Mutating a nanobody against a DUF1801 domain-containing protein

The target, a DUF1801 domain-containing protein from Alphaproteobacteria: MDSDGRQTWARLLTRFAAEETDVAAGCMMSAEALTFASKVFAFYSTKGGRIGLGCRLGRDYPIASLGLGDWQYLAPFKTKPPMRDWIVAGVGDLEKWPELCALALDLARNGKRPQP

The starting nanobody, numbered sequentially along the chain: QVQLQESGGGLVQAGGSLRLSCAASGNISSMPLLGWYRQAPGKERELVASILTSGVAFYADSVKGRFTISRDNAKNTVYLQMNSLKPEDTAVYYCAANSNGGVIIVNRRPSVYDYWGQGTQVTVSS

In silico complex, binder last:
Amino acid sequence: MDSDGRQTWARLLTRFAAEETDVAAGCMMSAEALTFASKVFAFYSTKGGRIGLGCRLGRDYPIASLGLGDWQYLAPFKTKPPMRDWIVAGVGDLEKWPELCALALDLARNGKRPQP
Amino acid sequence: QVQLQESGGGLVQAGGSLRLSCAASGNISSMPLLGWYRQAPGKERELVASILTSGVAFYADSVKGRFTISRDNAKNTVYLQMNSLKPEDTAVYYCAANSNGGVIIVNRRPSVYDYWGQGTQVTVSS
């Protein structure tokens, strides 16, 4: 279970950093991360002993449309509200991690586009 | 404050092997990026290998398939196994670590590393 999550993350990290323009491996604090243009869009979470994929989807993304069964908003501090522009998808949705990572990258590439 | 100390350098014939060790005074499990650099006389310091907490490793093209970076968090040590050594591998090898918070991009730039060892000489004779 835990090794499956780590193996999946390692494959995603290597693939996206090698194959995607302006994407690089990195770290956010102590968490391994993927960056687009120096901004983190995904990371590997072990916080609280829970293995998960952190993804930046934006505050208003319709999470329910993704069909996830094992996810939470990112909540790095017990004394503060969750960060609603990030989700953490657990190993219950491991099969969806590649598409979540790709979605987060797509949103990062398009997130500051001028609007008509 | 982290102190890094390399060992395992020396003289070796081409085709031989060496294993470099880097002992850290701090807990390396909290250091998300560790690496080995080298500097030959008259050349710039260059990345040899880097390794994330997970064990995912990145290598310079010139050493891929011959060198292996690893970390042993229990022993607080980073290793560089160097096989099939060539005279071109002759250099001072430096261990480096990053323990800062914030966002760190894995790339060739030495400036991403906060702490450096003193270096260990590797000389590969033909």
């Amino acid at each position: 279970m835990d090794s499956d999550g780590r193996q999946t993350w390692a494959r995603l990290l290597t693939r996206f950093a090698a194959e995607e323009t302006d994407v690089a491996a990195g770290c956010m604090m102590s968490a391994e991360a993927l960056t687009f243009a120096s901004k983190v869009f995904a990371f590997y979470s072990t916080k609280g002993g829970r293995i998960g994929l952190g993804c930046r989807l934006g505050r208003d993304y319709p999470i329910a449309s993704l069909g996830l069964g094992d996810w939470q908003y990112l909540a790095p501090f017990k004394t503060k509200p969750p960060m609603r522009d990030w989700i953490v998808a657990g190993v219950g949705d491991l099969e969806k991690w590649p598409e979540l990572c790709a979605l987060a990258l797509d949103l990062a590439r398009n997130g500051k586009r001028p609007q008509p | 404050q982290v102190q890094l100390q390399e060992s395992g350098g020396g003289l070796v014939q081409a085709g031989g092997s060496l294993r470099l060790s880097c002992a850290a005074s701090g807990n390396i499990s909290s250091m998300p990026l560790l690496g080995w650099y080298r500097q030959a006389p008259g050349k710039e310091r260059e990345l040899v290998a880097s390794i994330l907490t997970s064990g995912v490793a990145f290598y310079a093209d010139s050493v891929k398939g011959r060198f292996t970076i690893s970390r042993d968090n229990a022993k607080n040590t980073v290793y560089l196994q160097m096989n099939s050594l060539k005279p071109e591998d002759t250099a001072v090898y430096y261990c480096a670590a990053n323990s800062n918070g914030g966002v760190i991009i894995v790339n060739r730039r030495p400036s991403v590393y906060d702490y450096w060892g003193q270096g260990t000489q590797v000389t590969v004779s033909s």

All structures and outcomes here are computed rather than measured, and real binding may differ.

1. Carrying V103->I in CDR3, the modelled complex appears about as stable as that of the starting nanobody. The starting sequence cannot be placed reliably on the target, whereas in the mutant I103 rests against target V40. Isoleucine extends valine by one carbon and suits such a nonpolar neighbor, but the contact brings no clear advantage. The starting sequence remains the working design.

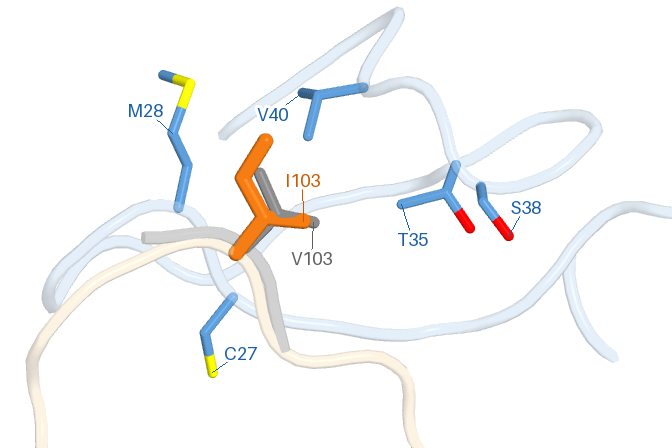
V103->I near target M28, S38 and V40, with the old side chain in gray, the new one in orange and target residues in blue. Dashes in these pictures mark polar contacts in a single prediction; some don't hold up in repeat predictions, and the text doesn't count them.

2. For V56->G in CDR2, the predicted effect on binding is unfavorable. Neither sequence settles into a dependable position, so no particular contact can be blamed. Glycine removes a hydrophobic side chain and loosens the backbone, either of which could be costly. Valine stays.

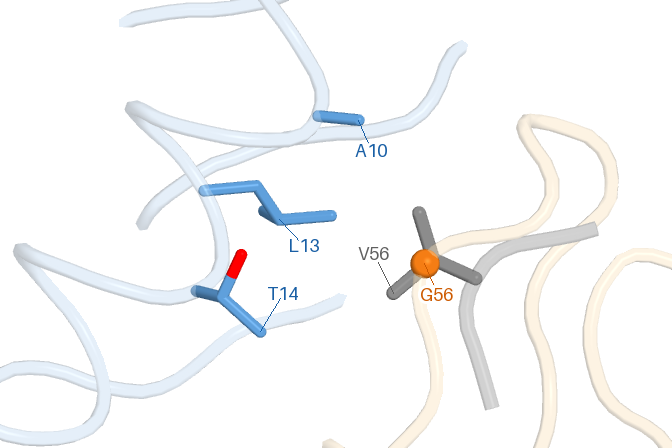
V56->G with target A10, L13 and T14.

3. The mutant with L52->M in CDR2 and G102->D in CDR3 is predicted to be detrimental. Methionine is more flexible than leucine, and aspartate adds a charge where there was no side chain. With the binding geometry uncertain before and after, their effects cannot be separated, and both are dropped.

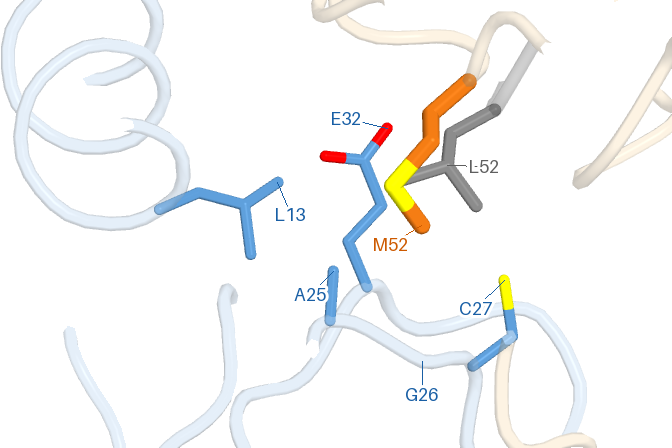
L52->M with target A25, G26, C27 and E32.

4. With V103->Y, the computed complex appears less stable than the working design, and its arrangement stays unresolved. Since isoleucine is tolerated here, the position may accommodate a compact aliphatic group better than a large aromatic ring. The working design is unchanged.

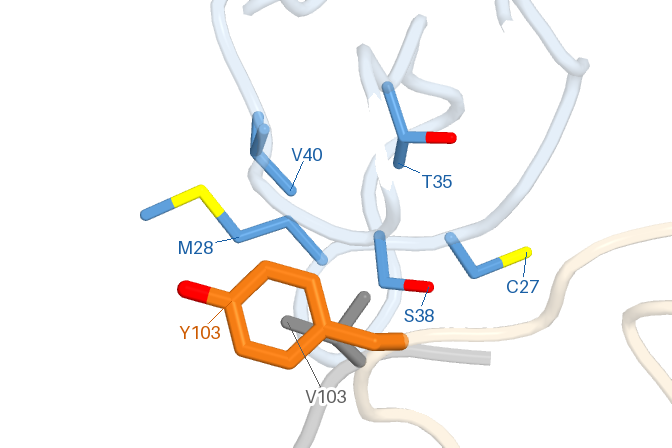
V103->Y with target M28, T35, S38 and V40.

5. Taken together, P32->V in CDR1, V56->Y in CDR2 and V106->I in CDR3 receive a favorable binding prediction. A defined interface now emerges. Binder V32 lies against target C27, S30 and E32, while Y56 spreads over target L13, T14 and A17, all helical, and strand residue A25. I106 both touches that alanine and forms a main-chain hydrogen bond with it.

The broad tyrosine ring and the longer isoleucine plausibly cover more nonpolar surface than the valines they replace, although no single mutation can take the credit. All three enter the working design.

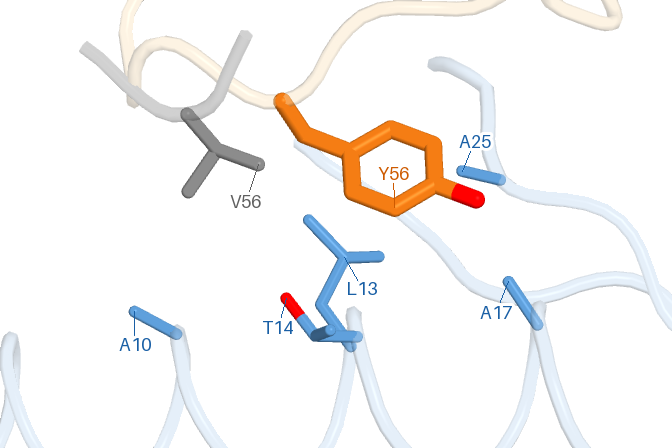
V56->Y with target L13, T14, A17 and A25.

6. The CDR2 mutation S54->E is computed to be detrimental. In the working design, S54 hydrogen-bonds to target E32 through both its side chain and its backbone; the mutant no longer docks convincingly. Replacing a hydroxyl donor with a carboxylate would bring like charges together, so repulsion from target E32 is a reasonable inference. Serine is retained.

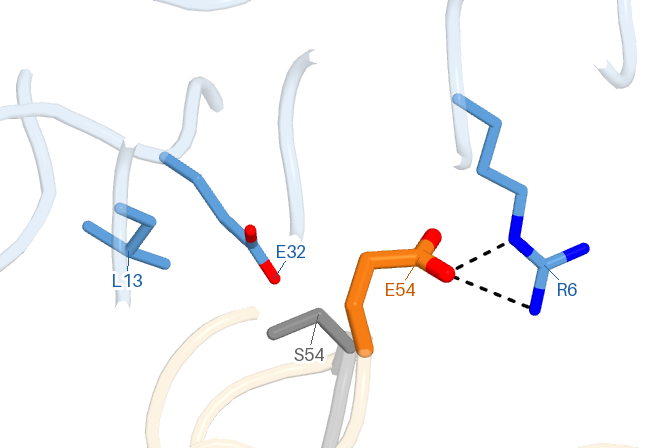
S54->E with target R6, L13 and E32.

7. Carrying V32->P, Y56->L, N100->R and I104->F, the complex is predicted to be far less stable than the working design. Previously, binder V32 met target C27, S30 and E32, and Y56 covered the helix and target A25. In CDR3, N100 grazed target M29 and I104 paired its backbone with target C27. None of this can be located reliably in the mutant. Lost packing at 32 and 56 or added bulk at 100 and 104 could each contribute, and the set is discarded.

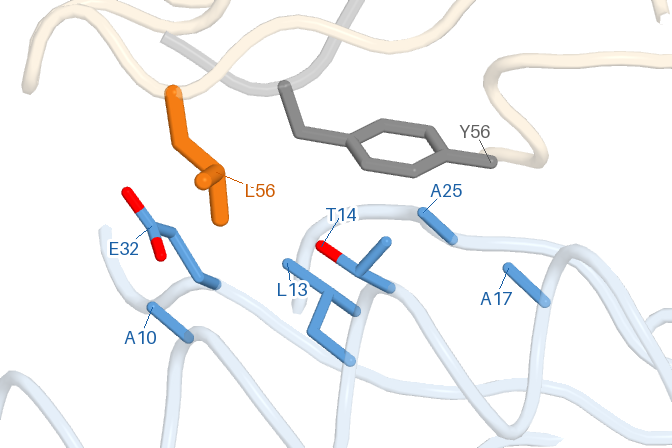
Y56->L with target L13, T14, A17 and A25.

8. For G102->M and R108->H, both in CDR3, the predicted verdict on binding is strongly unfavorable. G102 had a main-chain hydrogen bond to target M29, and R108 a hydrogen bond to target S38, but the mutant has no well-defined binding mode. Methionine may crowd a close backbone approach, while histidine lacks the reach of arginine. Either could be responsible, and neither is kept.

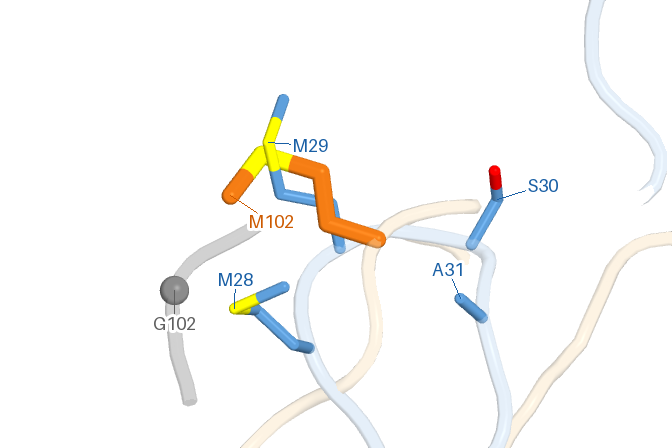
G102->M, superimposed on the earlier design's pose, with target M28, M29, S30 and A31.

9. The CDR3 pair G101->N and I104->G is predicted to be highly beneficial. The mutated residues change their contacts little: N101 only brushes target M29, as glycine did, and G104 preserves the backbone hydrogen bond to target C27. The gain appears at neighboring N100, which now settles against target M29 and S30.

A main-chain bond needs no side chain, and removing the isoleucine may let the loop seat more closely. The asparagine could equally be reshaping the turn, so both mutations share the result and pass into the working design.

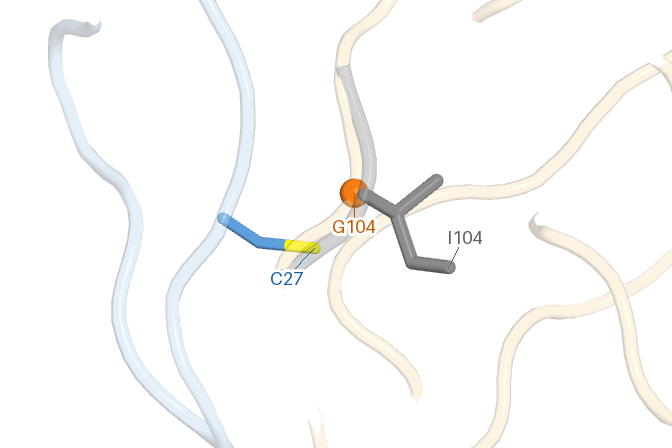
I104->G with target C27.

10. With G102->N, V103->I and N107->Q in CDR3, the modelled complex appears much less stable. The working design bonds G102 to the backbone of target M29, rests V103 on target V40 and barely reaches target A24 with N107. The mutant's placement is uncertain. Isoleucine at 103 was harmless in the starting background, and every replacement of G102 so far has accompanied a decline, so suspicion falls on the lost glycine, though it is never changed alone. The mutant is set aside.

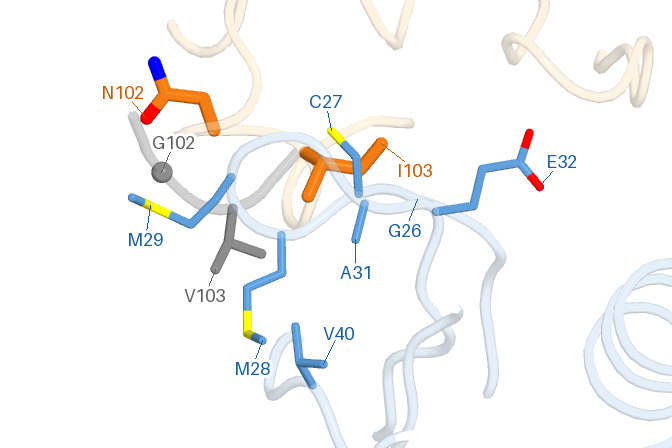
V103->I and G102->N, overlaid on the earlier design's pose, with target C27, M28, M29 and V40.

11. For L52->P alone, the binding prediction is strongly unfavorable. L52 lies against target G26 and E32, and with proline the nanobody loses its defined position. A glycine in a target strand leaves a flat surface that leucine can cover. Proline is shorter and lacks a backbone NH, so it may both uncover this surface and distort CDR2. Leucine stays.

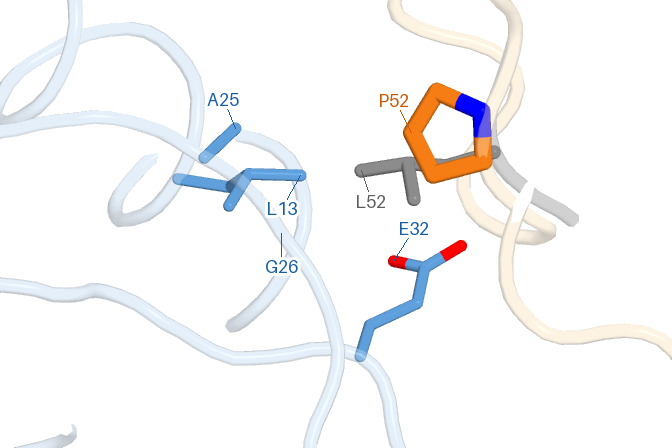
L52->P, placed on the earlier design's pose, with target A25, G26 and E32.

12. The CDR3 mutation P110->D is computed to be beneficial. Neither residue touches the target consistently, so the contacts do not explain the gain. An indirect effect on loop shape, or on charge beside binder R108 and R109, is possible. D110 joins the working design.

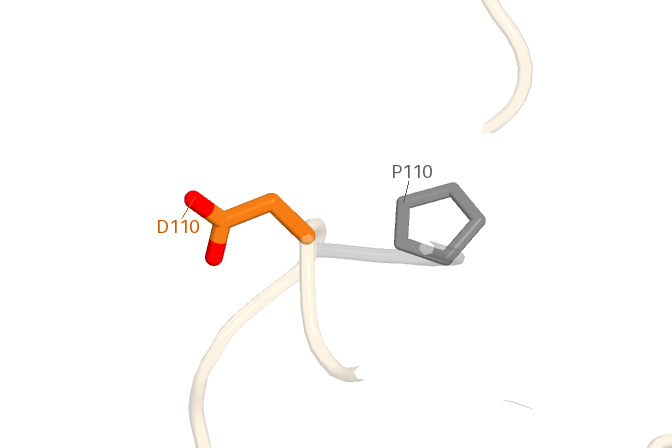
P110->D, with the old binder overlaid on the new pose and no target residue close enough to draw.

13. Carrying Y56->V, G104->V and I106->V, the predicted complex appears less stable than the working design. Y56 spanned target L13, T14 and A25, whereas valine reaches only target A10 and L13, and binder F58 now meets A25. V104 keeps the backbone bond to target C27 and adds packing there, while V106 retains both its bond and its packing with target A25. Elsewhere, L52 loses target G26 and R108 loses its hydrogen bond to target S38.

The backbone pairing thus survives while the surrounding fit shifts. An added contact, as at 104, need not make a better interface, and none of the three mutations is adopted.

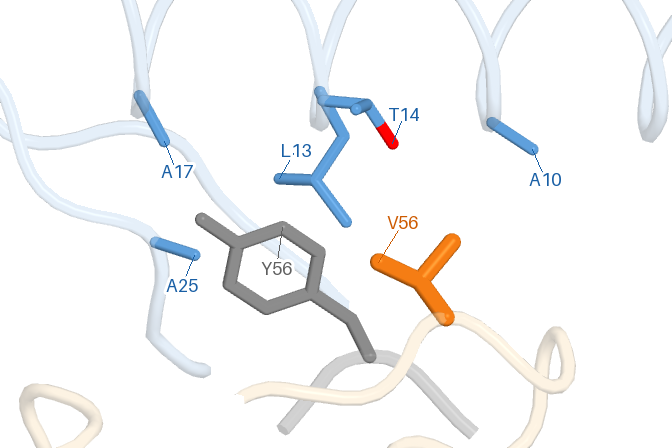
Y56->V with target A10, L13, T14 and A25.

14. For S54->Y, the predicted verdict on binding is favorable. Tyrosine gives up the side-chain hydrogen bond from serine to target E32 but keeps the backbone one, and its ring packs against target R6, E32 and Y44. The long arginine and glutamate side chains and the aromatic Y44 offer surfaces that serine is too small to use. This packing probably outweighs the lost bond, and it avoids the negative charge that glutamate brought. Y54 is carried forward.

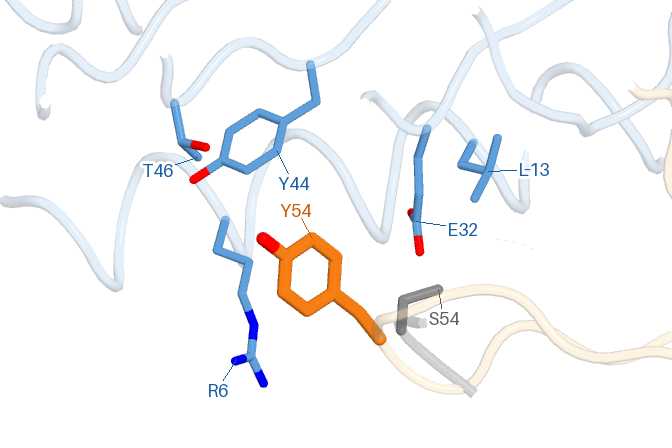
S54->Y with target R6, E32 and Y44.

15. The combination of L52->F, G104->P, I105->L and I106->M is predicted to be severely detrimental. L52 had covered target G26 and E32, G104 and I106 had paired with the backbones of target C27 and A25, and I105 had leaned on target S38. No trustworthy arrangement remains. Proline is a natural suspect because it cannot donate a main-chain hydrogen bond, but the other three mutations also alter the shapes of packed side chains. All are rejected.

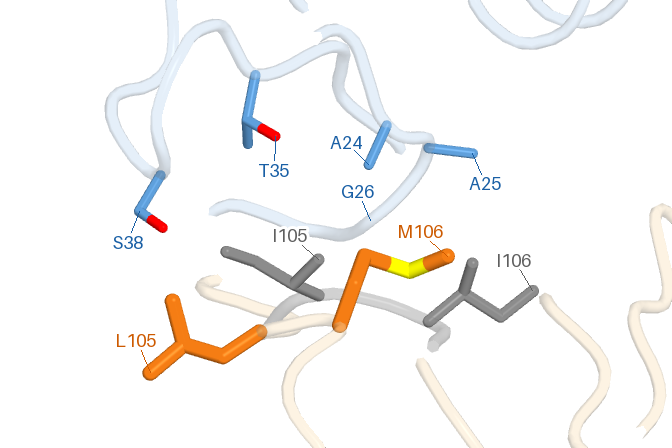
I105->L and I106->M, superimposed on the earlier design's pose, with target A24, A25, T35 and S38.

16. With L52->D and R108->K, the computed complex appears far less stable, and the nanobody cannot be positioned with confidence. Aspartate replaces the leucine packing on target G26 and E32 with a charge that E32 would likely repel. Lysine preserves the positive charge at 108 but may not reproduce the hydrogen bond from arginine to target S38. The sensitivity of position 52 to proline points toward the first explanation without excluding the second. The working design stands.

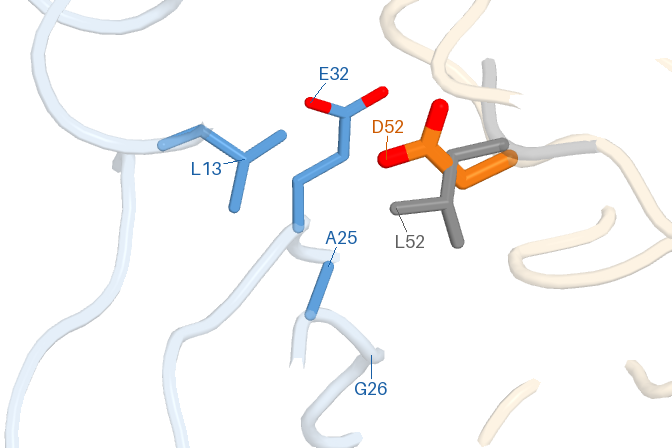
L52->D, overlaid on the earlier design's pose, with target A25, G26 and E32.

17. For T53->Y in CDR2 with V103->I, R109->P and V112->P in CDR3, the binding prediction is favorable. Y53 keeps the backbone hydrogen bond to target E32 but loses the packing that threonine made there. I103 rests on target V40, as valine did, and positions 109 and 112 make no lasting target contact before or after. The contacts therefore leave the improvement unexplained, though the prolines may stiffen CDR3 in a useful shape. All four mutations are kept.

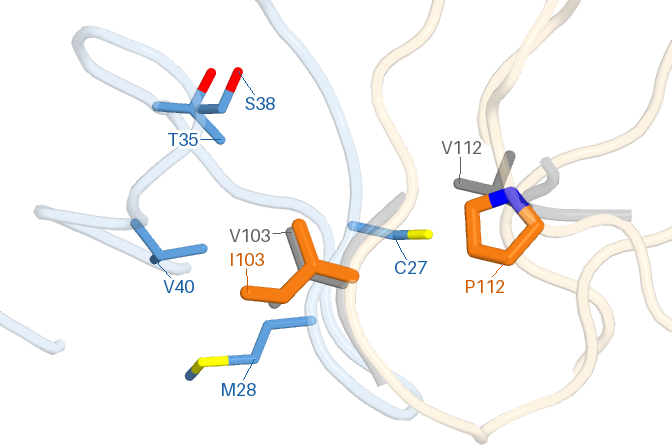
V103->I and V112->P, with target C27, M28, S38 and V40.

This mutant is the best design overall, predicted to bind far better than the starting nanobody and with a confidently modelled interface.

Its sequence: QVQLQESGGGLVQAGGSLRLSCAASGNISSMVLLGWYRQAPGKERELVASILYYGYAFYADSVKGRFTISRDNAKNTVYLQMNSLKPEDTAVYYCAANSNNGIGIINRPDSPYDYWGQGTQVTVSS

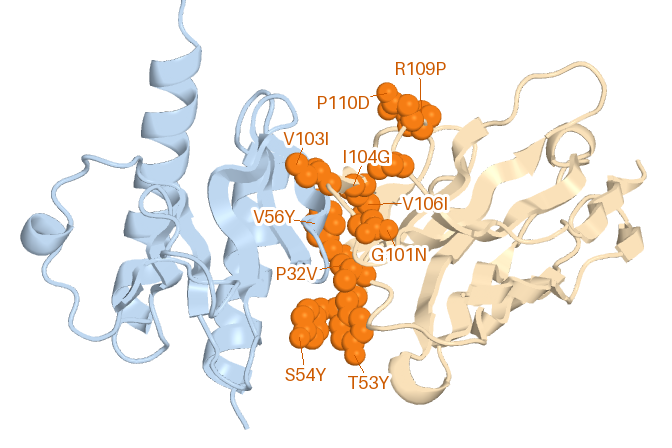
The whole final complex, with the target in pale blue, the binder in pale orange and side chains that differ from the start as orange spheres.

Against this target, the predictions favor a CDR3 that runs alongside the A25 to M29 segment like an extra strand, with binder G102, G104 and I106 bonded through the main chain to target M29, C27 and A25. Glycine is preferred at 102 and 104, although the evidence comes from combined mutations and 104 also holds its bond with valine or isoleucine. Branched aliphatic side chains suit 103, 105 and 106, which meet target V40, S38 and A25. N100 against target M29 and S30, and R108 bonded to target S38, flank this stretch.

Around it, the predictions favor uncharged packing groups. Binder V32 and L33 cover target C27, and L52 covers target A25, G26 and E32. Tyrosine suits both 54, against target R6, E32 and Y44, and 56, across target L13, T14 and A25, while the backbones of 53 and 54 bond to target E32.

The changes to avoid, by the same predictions, are proline at 52, glutamate at 54, tyrosine at 103 and glycine at 56. With less certainty, they include aspartate at 52, any side chain at 102, proline or an aromatic ring at 104, and replacement of R108. Positions 109, 110 and 112 lack steady target contacts but are worth varying, since changes there accompany predicted gains.